Target, elongation factor 1-beta from Halobacteria: MAITDTDTEQTTTTVTAVLAVRIPDSAGDDLATDAECRLGRIEGVRAVTIDGLRDLEPRFTATLVTVAVTIESGAAVEDLREGLSDAVCVDTVDRLVANG

Starting antibody Fv, heavy and light variable domains: VH: QVQLQQSDAELVKPGASVKISCKASGYNLANTFMHWAKQKPEQGLEWIGYIFASIGKIKYNEKFKGKATLTADKSSSTAYMQLNSLTSEDSAVYFCKRQFLVHWGQGTTLTVSS VL: DIQMTQSPASLSVSVGETVTITCRASENINNKLAWYQQKQGKSPQLLVYAADNLEDGVPSRFSGSGSGTQYSLKINSLQSEDFGSYYCQHLSDDTVTFGGGTRLEIK

The site centred on the target's strand from L53 to R59 and the loop residues F60 and T61 that follow it. Around these lay strand residues R22 and T63, loop residue D25 and helical L31. Antibody residues are labelled heavy or light and numbered sequentially along each chain; residues without a chain label belong to the target. All structures and binding effects were computational predictions, and none was measured. Each trial modified the incumbent, the best design up to that point, and was compared with it.

Trial 1 examined heavy I55F in CDR-H2, where the isoleucine packed against target L53 and L56. Predicted binding was enhanced, and the variant became the incumbent. The phenylalanine kept both leucine contacts and also lay against target D55, suggesting that a broad ring covered this strand better than a short, branched side chain.

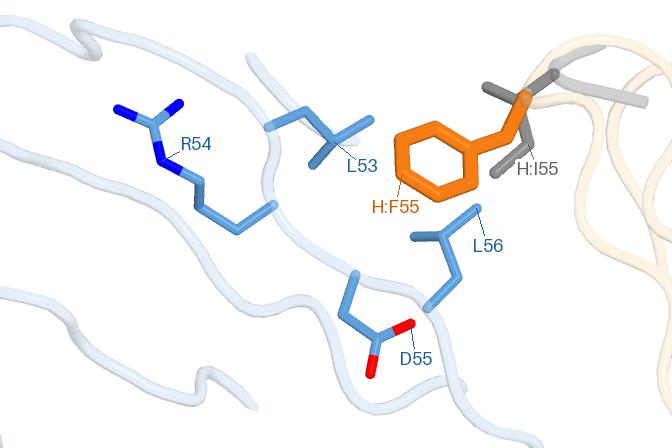
Heavy I55F beside target L53, R54, D55 and L56, with the old side chain in gray, the new one in orange and target residues in blue. The close-ups each come from a single predicted structure, whose polar contacts are dashed; the description keeps to bonds found in a majority of the models.

Trial 2 combined heavy Y50K + light A50G. The tyrosine, in CDR-H2, rested on target P58, while the alanine, in CDR-L2, only grazed F60. The pair made the modelled antibody far less sticky toward the target and was discarded. No reliable binding geometry emerged. Aromatic rings pack well on proline, so replacing one with a flexible, charged chain was a plausible cause, although the glycine could have contributed.

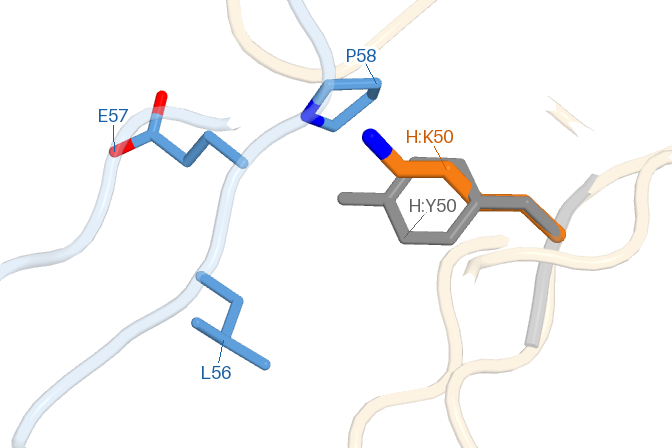
Heavy Y50K, overlaid on the earlier design's pose, with target L56, E57 and P58.

Trial 3 introduced heavy F52Y + light K32E + light L91I. Heavy F52 (CDR-H2) contacted target L31 and L56, light K32 (CDR-L1) sat near the likewise positive R59, and light L91 (CDR-L3) packed on P58 and R59. Per the model, the combination probably enhanced recognition, and all three changes were carried forward. Light E32 formed a salt bridge with target R22 and lay against F60, light I91 contacted P58 and F60, and heavy Y52 retained only L56. Turning repulsion into attraction near the target's arginines offered a likely explanation, but no change was isolated.

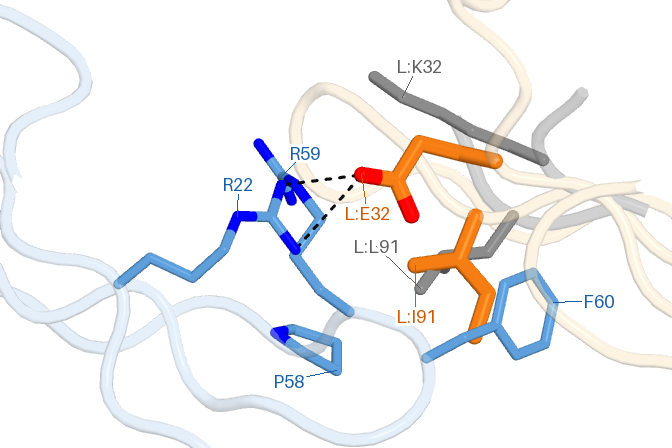
Light L91I and light K32E with target R22, P58, R59 and F60.

Trial 4 tested light L33I in CDR-L1, where the leucine had only marginal contact with target F60. The variant's computed affinity came out about even with the incumbent's, and the change was not kept. Isoleucine was just as peripheral, consistent with a position that contributed little directly to the interface.

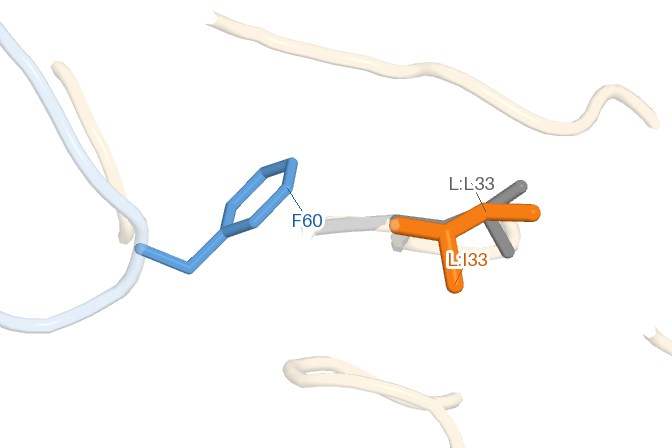
Light L33I with target F60.

Trial 5 combined heavy Y50N + heavy L101T + light L33W. Heavy Y50 packed on target P58, heavy L101 (CDR-H3) had no persistent target contact in the incumbent, and light L33 skimmed F60. Affinity was estimated to be far lower than that of the incumbent, which stayed. The complex could not be placed with confidence. As in trial 2, loss of the ring over P58 was a suspect, though a bulky tryptophan at a position that usually faces the domain core could also have been disruptive.

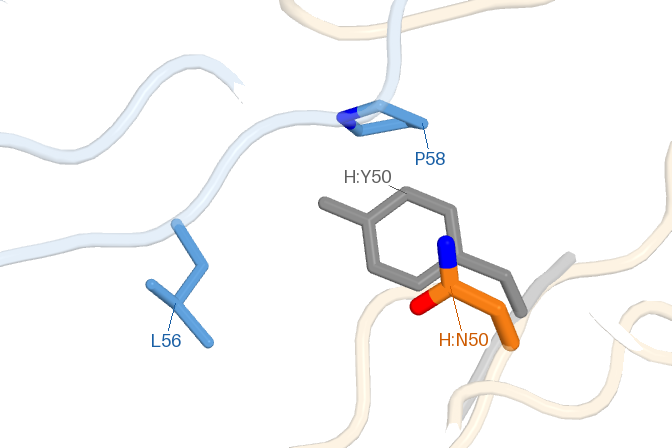
Heavy Y50N, overlaid on the earlier design's pose, with target L56 and P58.

Trial 6 examined heavy Y52V + light E32D + light I91M. The tyrosine contacted target L56, the glutamate paired with R22 and touched F60, and the isoleucine packed on P58 and F60. Predicted binding was diminished, and the variant was dropped. Heavy V52 still met L56, but light D32 kept only F60 and light M91 only P58. Aspartate, one carbon shorter than glutamate, may have been unable to reach R22. The pose also shifted: heavy H35 left P58 and light D94 left E57, while heavy F55 gained R54, and heavy Y27 and heavy R98 engaged target D29, the latter through a salt bridge.

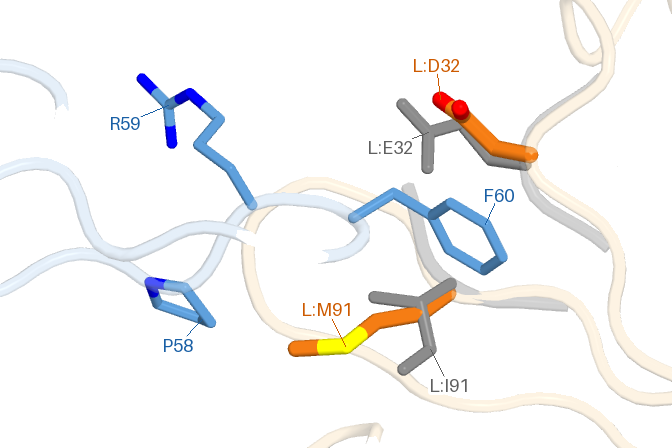
Light I91M and light E32D with target P58, R59 and F60, the old binder overlaid on the new pose.

Trial 7 tested light A50M, replacing the alanine at the edge of target F60. The modelled antibody was about as sticky as before, and the incumbent was retained. Methionine did reach F60 and pack against it, so an added hydrophobic contact did not by itself bring a predicted gain.

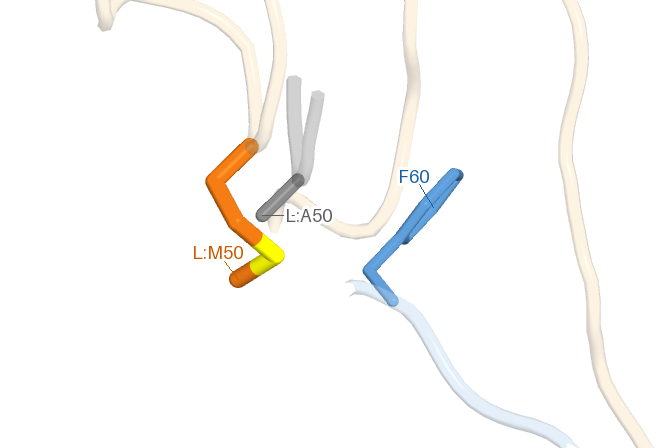
Light A50M with target F60.

Trial 8 tested heavy K57M in CDR-H2. The lysine formed a salt bridge with target D55 and a hydrogen bond to the backbone of L56. Per the model, recognition was probably impaired, and by a wide margin, so the change was rejected. Methionine merely brushed both residues; elsewhere, heavy Y52 gained L31 and light D94 lost its packing on E57. Because methionine resembles lysine in length but lacks the charged amino group, this single change pointed to the polar interactions as the lysine's main contribution.

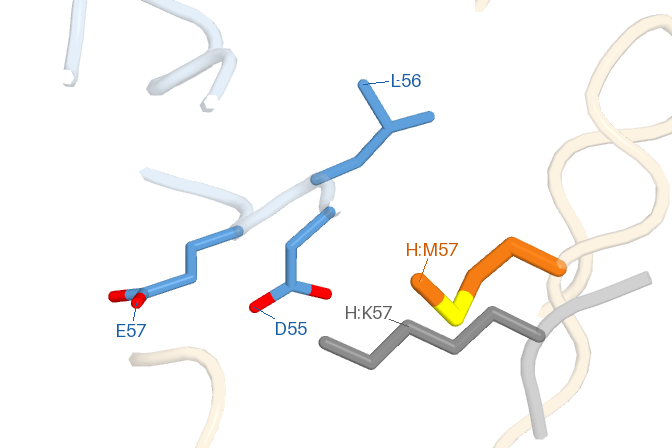
Heavy K57M with target D55, L56 and E57.

Trial 9 combined heavy F33L + heavy F100R + light D94E. Heavy F33 (CDR-H1) spanned target L56, E57, P58 and T63, heavy F100 (CDR-H3) covered F60 and T61, and light D94 (CDR-L3) lay against the likewise negative E57. Computed affinity came out far behind that of the incumbent, which stood. No dependable pose was obtained. The variant shrank a central aromatic residue, put a charge beside F60 and kept an acid near E57, and any of these could have been responsible.

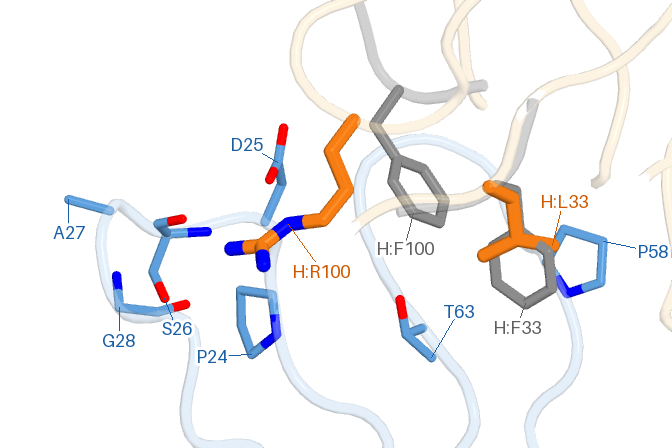
Heavy F100R and heavy F33L, overlaid on the earlier design's pose, with target P24 through G28, P58 and T63.

Trial 10 introduced heavy F100Y + light E32F + light A34I, the last in CDR-L1. All three original residues touched target F60; heavy F100 also met T61, and light E32 paired with R22. Affinity was estimated to be lower than the incumbent's, and none of the changes was kept. Every replacement still contacted F60, and heavy Y100 traded T61 for P58, but the R22 salt bridge disappeared and heavy H35 lost P58. Extra bulk around F60 apparently did not make up for the missing charge pair, and may have crowded the site.

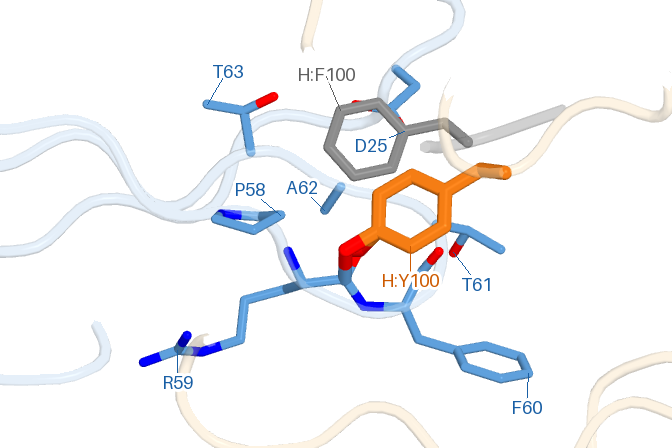
Heavy F100Y with target D25 and P58 through T63.

Trial 11 examined light D93H + light D94G in CDR-L3. Light D93 made glancing contact with target E57 and R59, and light D94 pressed against E57 despite their shared charge. Predicted binding was enhanced, and this variant became the incumbent. The histidine only grazed E57 and R59, the glycine only grazed E57 and P58, and heavy F55 gained packing on R54. With no substantial new contact at either changed position, relief of repulsion from E57 was the likeliest reason, although the two changes were not separated.

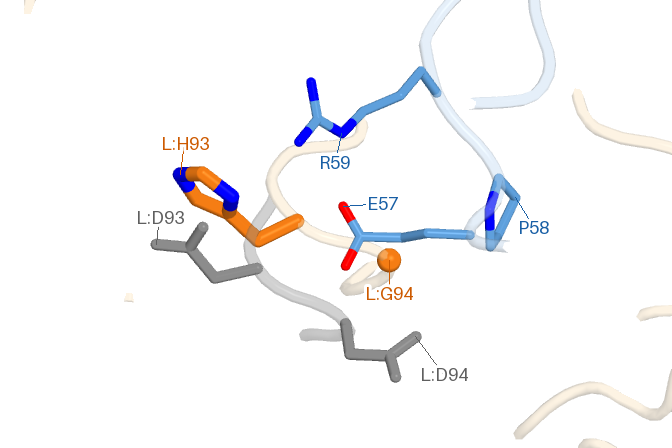
Light D94G and light D93H with target E57, P58 and R59.

Trial 12 tested heavy F100M, replacing a ring that now packed on target F60 alone. The change left the modelled antibody neither clearly more nor less sticky, and it was not adopted. Methionine lost the F60 contact and barely reached R59. The ring thus seemed dispensable, perhaps because heavy L101 and the light chain also covered F60.

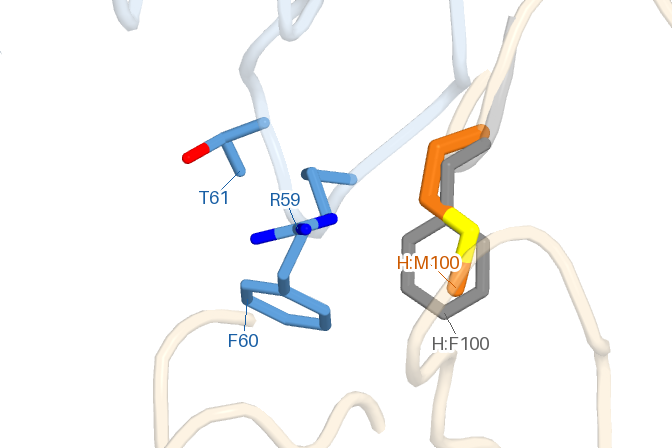
Heavy F100M with target R59, F60 and T61.

Trial 13 combined heavy K57T + light I91M. The lysine bonded to target D55 and the L56 backbone, while the isoleucine by now packed on P58, R59 and F60. Per the model, recognition was probably severely impaired, and the incumbent remained. Light M91 preserved the isoleucine's contacts, whereas heavy T57 only skimmed L56. Heavy Q99 also lost target D25, and heavy L101 and light A34 lost F60. Together with trial 8, this implicated removal of the lysine, without excluding an effect of the methionine.

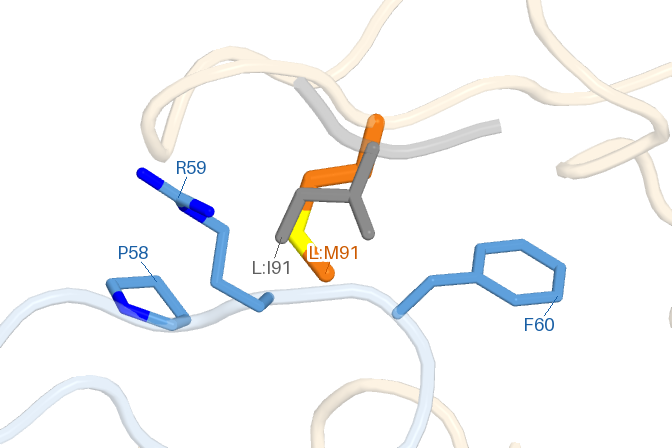
Light I91M with target P58, R59 and F60.

Trial 14 tested heavy F100L, another replacement for the ring on target F60. Computed affinity came out roughly even, leaving the incumbent in place. Leucine maintained the F60 contact, although neighbouring heavy L101 lost T61. As with methionine, a nonaromatic hydrophobic side chain appeared sufficient here.

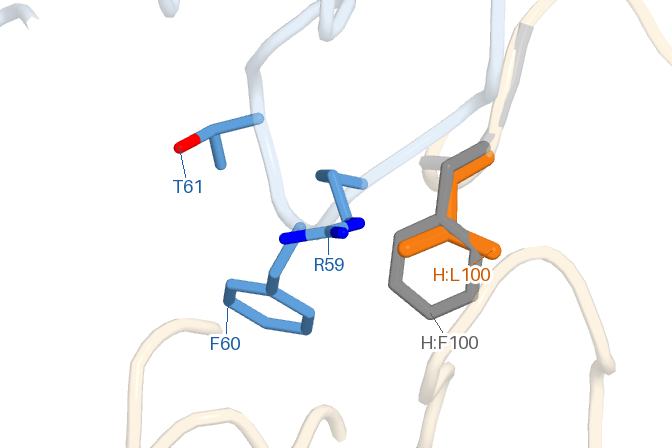
Heavy F100L with target R59, F60 and T61.

Trial 15 tested light L33E at the leucine on the fringe of target F60. Affinity was estimated to be close to the incumbent's, and the change was set aside. Glutamate likewise scarcely touched F60. Heavy Q99 gained hydrogen bonds to target D25 and the backbones of R59 and A62, while heavy F100 lost F60. These indirect effects may have offset one another; the outcome did not establish that the antibody's fold would tolerate a charge here.

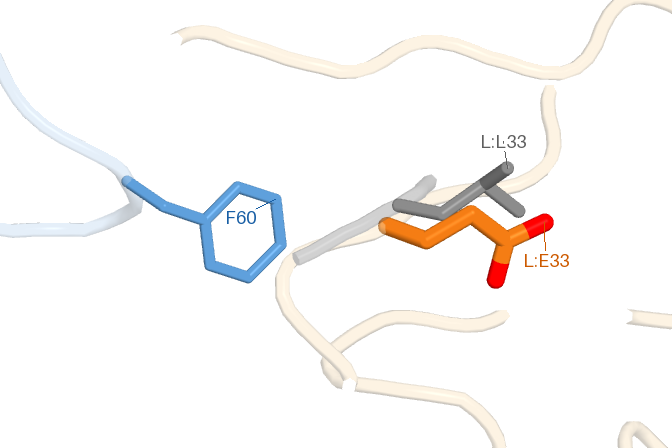
Light L33E with target F60.

Trial 16 examined heavy Y52F + light E32K + light I91L, restoring the starting residues at these positions. The tyrosine touched target L56, the glutamate R22 and F60, and the isoleucine P58, R59 and F60. Predicted binding was diminished, so the reversions were rejected. Light K32 still met F60 but could not pair with R22, and light L91 lost F60. Heavy F52 regained L31, and light G94 gained a backbone hydrogen bond with E57, evidently without compensating. This supported the trial 3 changes as a group.

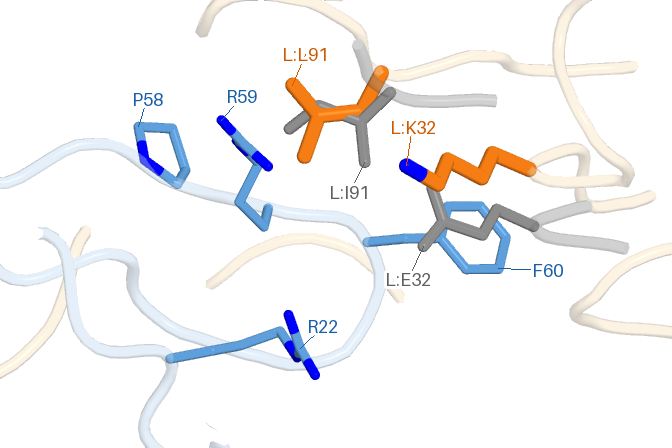
Light I91L and light E32K with target R22, P58, R59 and F60.

Trial 17 combined heavy F55I + light L33I. The phenylalanine lay along target L53, R54, D55 and L56, while the leucine hardly touched F60. The pair rendered the modelled antibody less sticky and was not kept. Heavy I55 reached only L53 and L56, and light I33 remained marginal. Since light L33I alone had been neutral in trial 4, reduced coverage of the strand was the probable cause, mirroring trial 1.

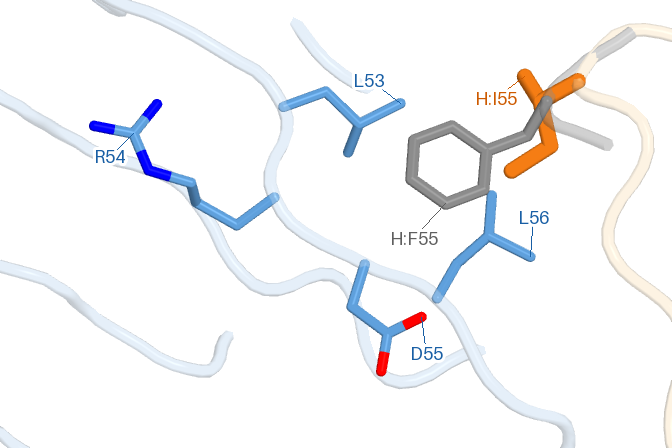
Heavy F55I with target L53, R54, D55 and L56.

Trial 18 introduced heavy Y52M + light E32V + light G94V. Heavy Y52 packed on target L56, light E32 engaged R22 and F60, and light G94 lay just within reach of E57 and P58. Per the model, recognition was probably greatly impaired, and the incumbent was unchanged. No trustworthy pose remained to inspect. Loss of the aromatic ring, loss of the salt bridge and a branched side chain in place of glycine were all possible causes.

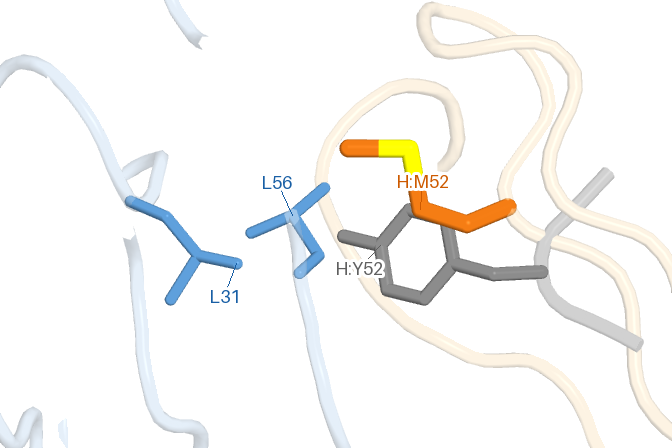
Heavy Y52M with target L31 and L56.

The best design overall was that of trial 11, carrying heavy F52Y + heavy I55F + light K32E + light L91I + light D93H + light D94G. It was predicted to bind far better than the starting antibody, with moderate confidence in the modelled interface.

Final sequence: VH: QVQLQQSDAELVKPGASVKISCKASGYNLANTFMHWAKQKPEQGLEWIGYIYASFGKIKYNEKFKGKATLTADKSSSTAYMQLNSLTSEDSAVYFCKRQFLVHWGQGTTLTVSS VL: DIQMTQSPASLSVSVGETVTITCRASENINNELAWYQQKQGKSPQLLVYAADNLEDGVPSRFSGSGSGTQYSLKINSLQSEDFGSYYCQHISHGTVTFGGGTRLEIK

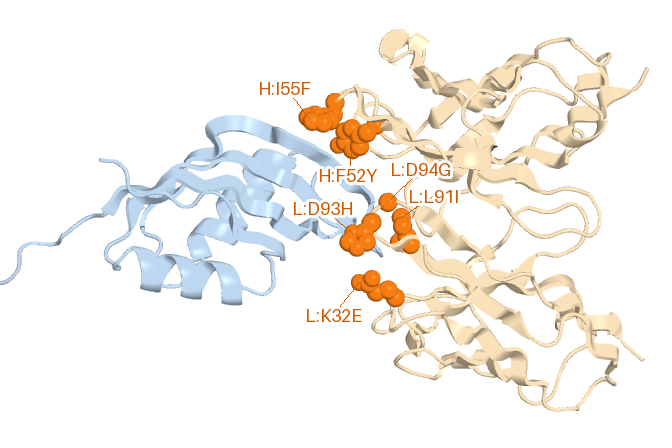
The whole final complex, with the target in pale blue, the binder in pale orange and side chains that differ from the start as orange spheres.

The predictions favored aromatic cover along the target strand: phenylalanine at heavy 55 over L53 through L56, heavy Y52 on L56, heavy F33 across L56 to P58, and heavy Y50 on P58. Only heavy 55 was tested alone; removal of the other rings accompanied losses in combined variants. Around target F60, they favored light I91 alongside light A34 and heavy L101, accepted phenylalanine, leucine or methionine at heavy 100, and gave no reward for a larger residue at light 50.

The predictions also favored complementary charges with enough reach. Lysine at heavy 57, bonded to target D55 and the L56 backbone, had the clearest support. Glutamate at light 32 paired with R22, and every variant replacing it did worse, though always in company with other changes. Near target E57, histidine and glycine at light 93 and 94 were preferred to two aspartates. The changes to avoid, on this computed evidence, were those that removed either salt bridge, stripped the rings from L56 and P58, or left like charges facing E57 or R59.